A minibinder against a Kribbella helix-turn-helix protein

Target, a helix-turn-helix domain-containing protein from Kribbella (possibly one domain of it): MSELERTRLEDLLGEPLIAPDPLIDVKQAAAVLGLTPSAVRSLLRSGVLPHEEPADGRRPTRTMRLAQVLAWAKEPSRITVAVAAGILGESATAVHRLTAVRLLNWYGGLLPLDRGEVEKLVTRRRDWLTLAEAASALRVSPEEVHDLLRSGALTHTSDVSRPVDQEQLPRSV

Starting binder, 66 residues: SENEIVTRHFGEMLQDLGETLAEVLQEGIEDGKDTTEEAAQTLAEIEETLKEFIDFLKEVAAEAAQ

The binder laid two helices across the site. At one end were the target's T93, H96, R97, T99, A100 and R102; in the middle, W106, G109 and L110; and at the other end, T36, P37, S38, R41, R45 and R59. All structures and changes in binding were computed, not measured. Mutations and positions below belong to the binder, and the residues they contacted belong to the target.

Step 1. T to I at position 7, H to F at 9, M to E at 13 and T to D at 20 gave looser predicted binding than the starting design. The variant could not be placed reliably. H9 had rested against the target's T99 and A100, M13 against W106 and T20 against L110, so the new acids may have suited those greasy neighbours poorly.

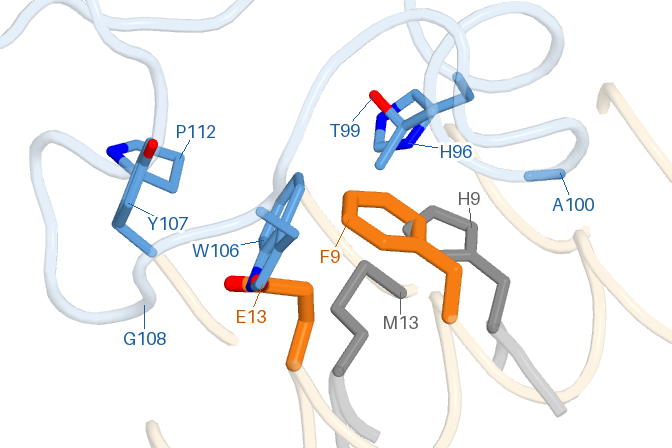
H to F at 9 and M to E at 13, overlaid on the earlier pose near target T99, A100 and W106, with old side chains gray, new ones orange and target residues blue. Dashes in these pictures mark polar contacts in a single prediction; a bond that most other predictions lack is treated as absent in the text.

Step 2. E to D at position 38 and F to Q at 53 were predicted to leave binding about unchanged. D38 kept the salt bridge to the target's R41 and traded contact with P37 for a hydrogen bond to S38, while Q53 hydrogen-bonded to H96. A shorter acid seemed adequate at 38, but neither mutation was kept.

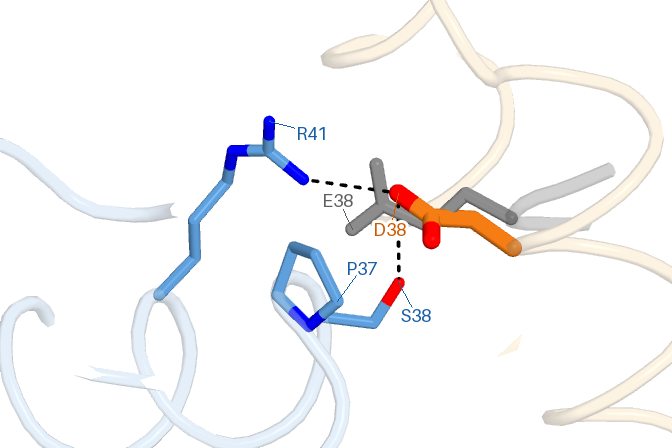
E to D at 38, with target P37, S38 and R41.

Step 3. For E to Y at position 38 and E to L at 59, predicted binding was sharply down. No dependable pose emerged. The glutamates had paired with the target's R41 and R97, respectively, and neither replacement could offer a negative charge.

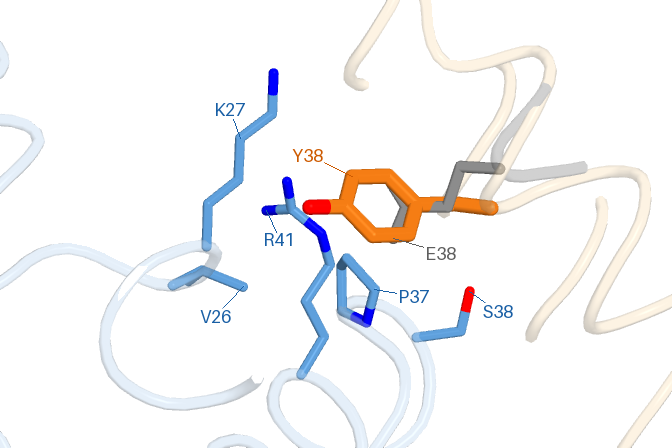
E to Y at 38, overlaid on the earlier pose near target P37, S38 and R41.

Step 4. The computed change for I to T at position 5, R to S at 8 and E to R at 38 was a decrease in binding. The pose was uncertain. I5 had touched the target's A100, and R8 had sat near the like-charged R102. Any relief of that repulsion may have been outweighed by putting arginine where an acid had paired with R41.

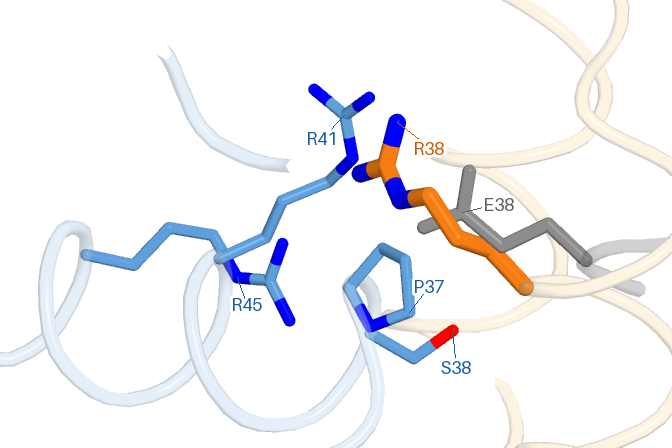
E to R at 38, overlaid on the earlier pose near target R41 and R45.

Step 5. With E to Q at position 23, D to A at 31 and E to R at 59, predicted affinity came out far behind. The binder found no convincing placement. The three acids had formed salt bridges with the target's R45, R59 and R97, respectively, suggesting that too much charge pairing had been removed.

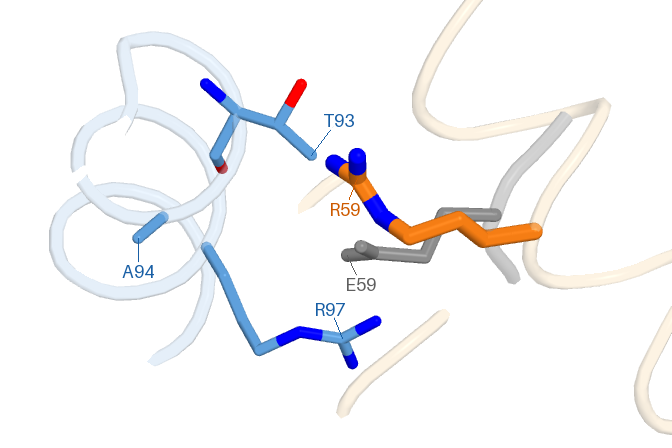
E to R at 59, overlaid on the earlier pose near target T93 and R97.

Step 6. E to K at position 2, D to G at 16, E to K at 38 and F to H at 53 produced much looser modelled binding. No trustworthy complex resulted. Lysines replaced the partners of the target's R97 and R41, probably inviting repulsion. Glycine, which also tends to destabilize helices, removed the side chain that had hydrogen-bonded to the target's G109 backbone.

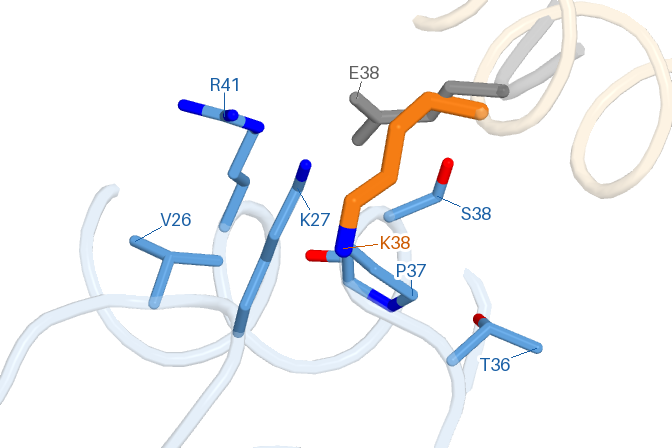
E to K at 38, overlaid on the earlier pose near target P37 and R41.

Step 7. E to Y at position 23 and Q to E at 26 were predicted to make a far better binder. Y23 gave up the salt bridge to the target's R45 and lay against both R41 and R45, plausibly because aromatic rings sit well on arginine. E26 made no lasting contact. The binder's E19 took over pairing with R45 and its V24 met S38 and R41, although E27 lost its salt bridges. This became the best design so far.

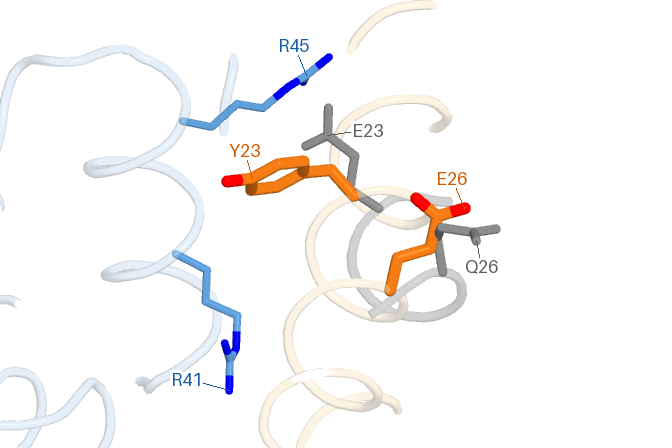
E to Y at 23 and Q to E at 26, with target R41 and R45.

Step 8. For E to D at position 19, V to D at 24 and E to Q at 38, computed binding was steeply down from the best design so far. The pose became unreliable. The mutations shortened the partner of the target's R45, put a charge where valine had covered S38 and R41, and neutralized an acid paired with R41. Any of these could have contributed.

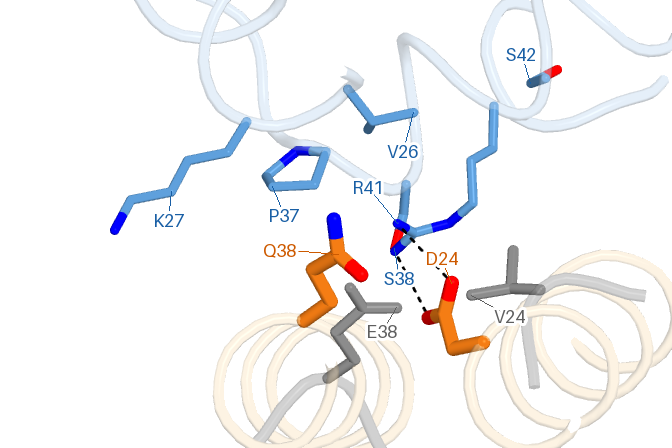
E to Q at 38 and V to D at 24, with target S38 and R41.

Step 9. The predicted change for D to Y at position 31, K to Y at 33, I to M at 46 and V to W at 60 was a large decrease in binding. The new rings found partners: Y31 the target's R59 and P60, Y33 its R41 and P60, and W60 its R97. M46 only grazed L110. These gains apparently could not repay the loss of D31's salt bridges to R41 and R59, along with contacts at positions 5, 19 and 20.

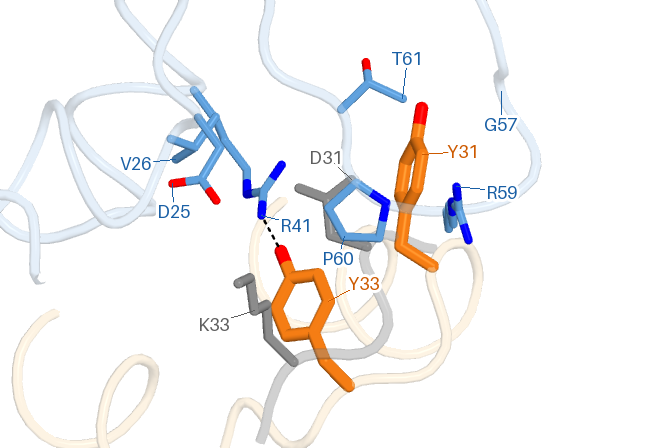
D to Y at 31 and K to Y at 33, with target R41, R59 and P60.

Step 10. With D to K at position 31, E to D at 45 and E to D at 59, expected affinity fell far behind. The placement was doubtful. K31 reversed a charge that had faced the target's R41 and R59. The shorter acids may have fallen short of T36 and L110 from position 45, and of T93 and R97 from position 59.

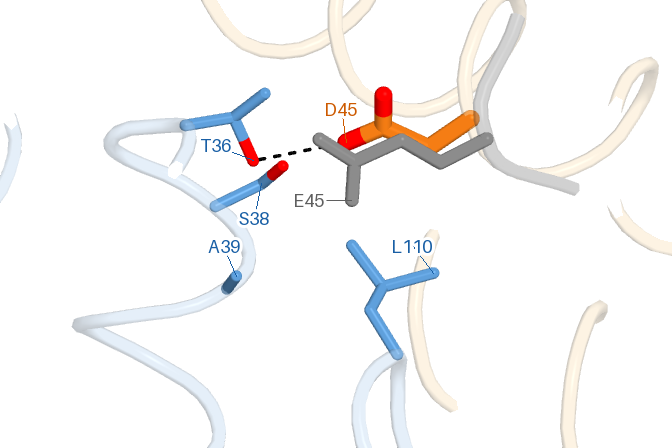
E to D at 45, with target T36, S38 and L110.

Step 11. E to L at position 2, H to N at 9 and T to N at 20 produced tighter predicted binding. The pose shifted, and L2 exchanged a salt bridge to the target's R97 for nonpolar contact with A100 and V101. N9 kept the hydrogen bond to T99 and added one to H96, a double role that suits an amide. N20 left L110, kept a hydrogen bond to R45 and reached R41 and the S38 backbone. All three were carried forward, though their separate contributions were unknown.

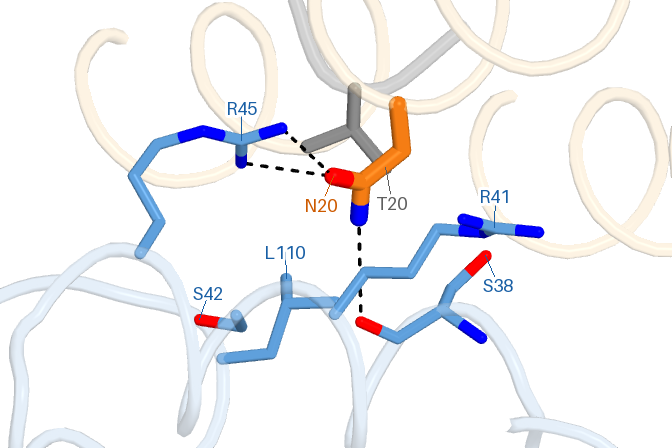
T to N at 20, with the old binder overlaid on the new pose near target S38, R41, R45 and L110.

Step 12. N to W at position 9, N to Y at 20, Y to R at 23 and E to L at 45 were predicted to make a poorer binder. In a shifted pose, W9 touched the target's H96 and T99 without hydrogen-bonding to them, and Y20 moved toward A39, G109 and L110. R23 sat beside the like-charged R45, while L45 gave up hydrogen bonds to T36 and S38. Lost polar pairing and added repulsion were plausible causes.

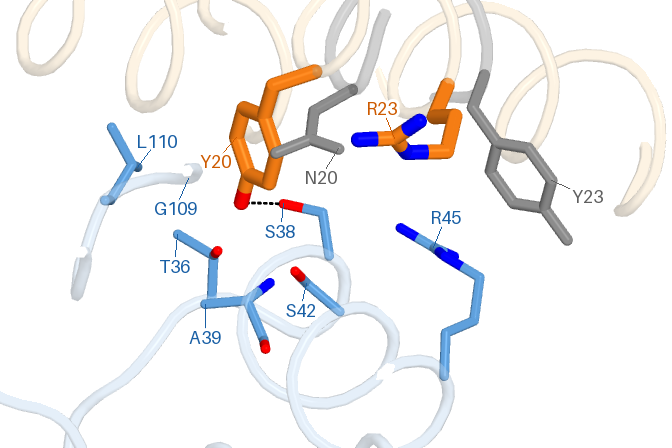
N to Y at 20 and Y to R at 23, with the old binder overlaid on the new pose near target A39, R45 and L110.

Step 13. For N to M at position 9, N to D at 20, E to D at 27 and E to L at 52, modelled binding was down heavily. No pose could be trusted. Methionine could not reproduce N9's hydrogen bonds to the target's H96 and T99, D20 introduced a charge near S38, and D27 shortened a partner of R41. E52 had held no stable contact.

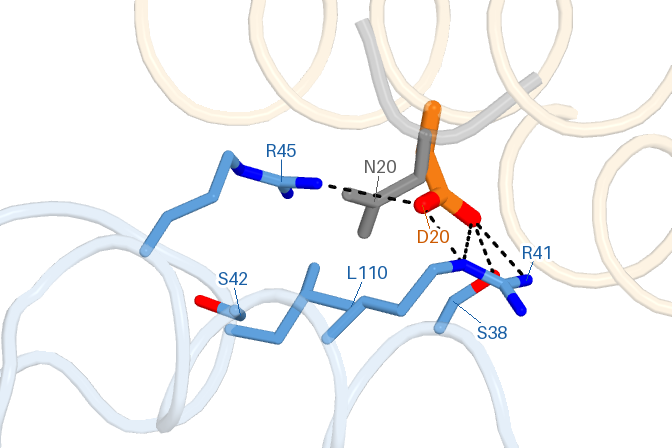
N to D at 20, with target S38, R41 and R45.

Step 14. The computed change for I to A at position 5, N to D at 9, F to Y at 10 and E to A at 12 was a decrease in binding. A5 still touched the target's A100, and Y10 added a hydrogen bond to H96. However, D9 lost H96 while keeping T99, and A12 lost the hydrogen bond to W106, which may have tipped the balance.

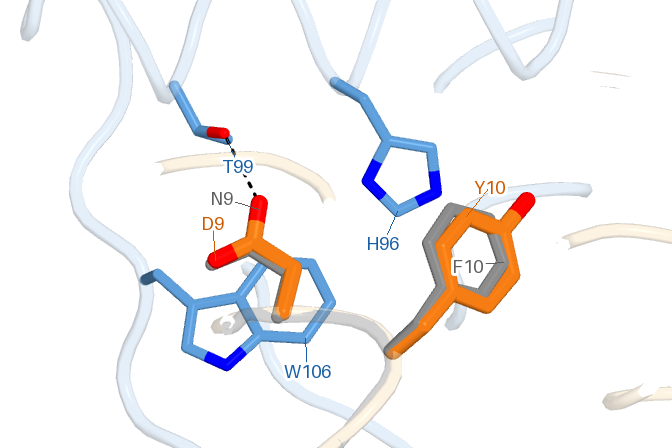
N to D at 9 and F to Y at 10, with target H96, T99 and W106.

Step 15. With M to Q at position 13, D to N at 16 and E to N at 48, predicted affinity came out about even. Q13 stayed against the target's W106 and also reached L110. N16 traded polar links to S42 and R45 for contact with L110, and N48 remained off the interface. Gains and losses seemed to cancel, and the variant was not kept.

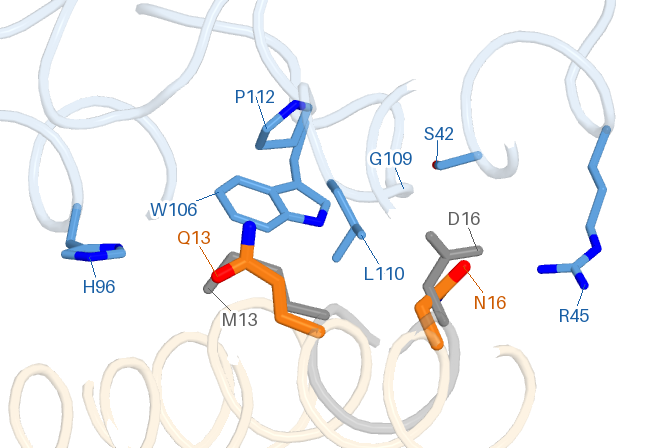
D to N at 16 and M to Q at 13, with target S42, R45, W106 and L110.

Step 16. N to D at position 3, M to Q at 13, N to L at 20 and Y to E at 23 gave tighter computed binding. Q13 lay against the target's W106 and hydrogen-bonded to the G109 backbone. L20 nestled among S38, R41, R45 and L110, probably benefiting from the nonpolar stems of the arginines, while the restored E23 paired with their charged tips. D3 made no persistent contact. The set became the best design so far, showing that tyrosine at 23 was dispensable in this background.

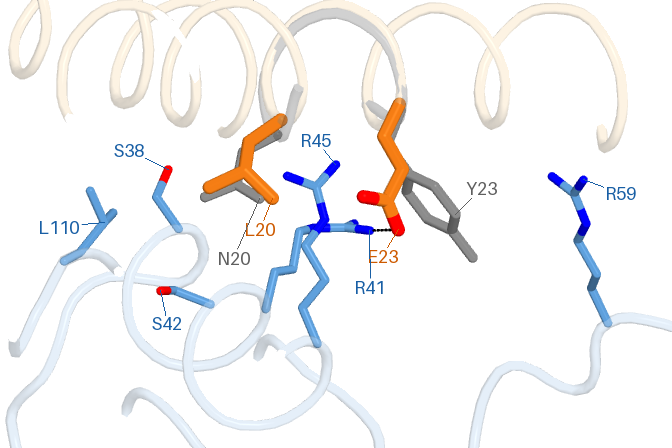
N to L at 20 and Y to E at 23, with target S38, R41, R45 and L110.

Step 17. S to N at position 1, I to L at 5, R to E at 8 and Q to E at 13 were predicted to leave a much poorer binder. Its position on the target was unresolved. I5 had touched the target's H96 and A100, and R8, despite nearby R102, had engaged T99 and W106. Glutamate at 13 lacked glutamine's hydrogen-bond donor and may again have been ill-suited beside W106.

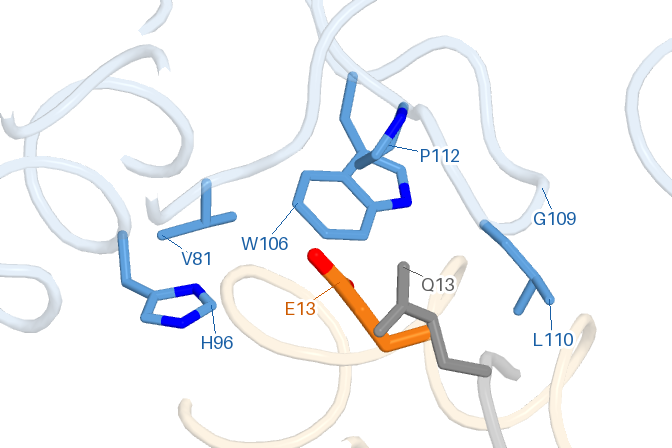
Q to E at 13, overlaid on the earlier pose near target W106 and G109.

Step 18. For R to E at position 8, N to F at 9, D to Y at 16 and L to D at 20, predicted binding was sharply down. The pose moved, E8 lost touch with the target, and F9 kept W106 but lost H96 and T99. Y16 leaned on R45. D20 gained a salt bridge to R45 but lost L110, as did the binder's L17. The new charge pairing apparently did not compensate.

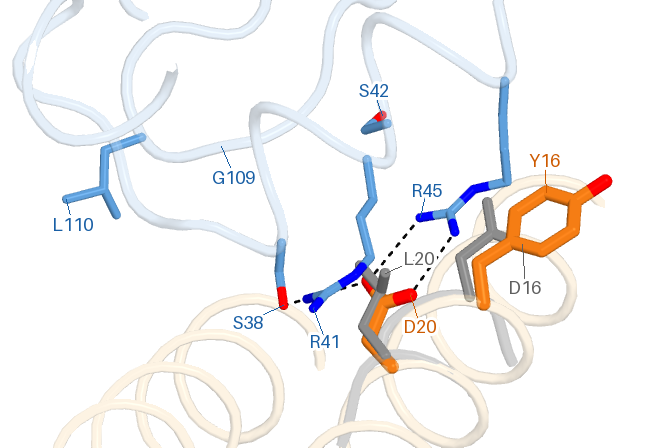
L to D at 20 and D to Y at 16, with target S38, R41, R45 and L110.

Step 19. The expected change in binding for F to Y at position 56 and E to D at 63 was essentially none. Y56 still rested against the target's T93 and H96, and D63 still paired with R97. These conservative mutations preserved the contacts but were not kept.

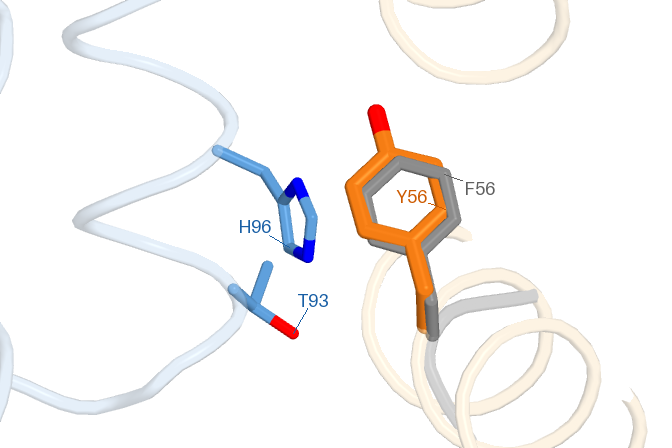
F to Y at 56, with target T93 and H96.

The best design overall came from step 16 and was predicted to bind far better than the start, with a confidently modelled interface. It carried L2, D3, N9, Q13, L20 and E26, with position 23 back to its original glutamate.

Final binder: SLDEIVTRNFGEQLQDLGELLAEVLEEGIEDGKDTTEEAAQTLAEIEETLKEFIDFLKEVAAEAAQ

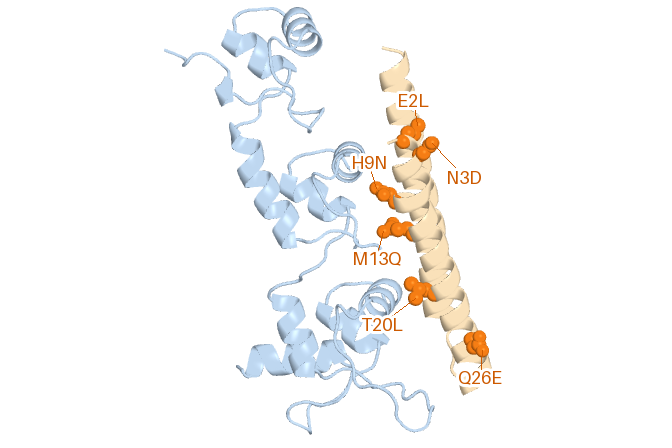
The whole final complex, with the target pale blue, the binder pale orange and side chains that differ from the start as orange spheres.

The predictions favored acids facing this target's arginines: binder positions 19, 23, 27 and 38 toward R41 and R45, the end of the first helix toward R59, and position 63 toward R97. Aspartate served at 38 and 63, and tyrosine was an alternative at 23. Glutamate was also favored at 45, beside the target's T36 and S38, and at 59, beside T93.

Among these charges, the models favored uncharged side chains: asparagine at 9 for hydrogen bonds to the target's H96 and T99, glutamine or methionine at 13 against W106, leucine at 20 between the arginines and L110, valine at 24 against R41, and an aromatic ring at 56 against T93 and H96.

They disfavored positive charges at 23, 31, 38 and 59, acids at 13 and 20, large nonpolar residues at 9, and replacing the binder's R8. Because every mutation was tried in combination, these preferences remained inferences from predicted binding, with no single residue's effect isolated.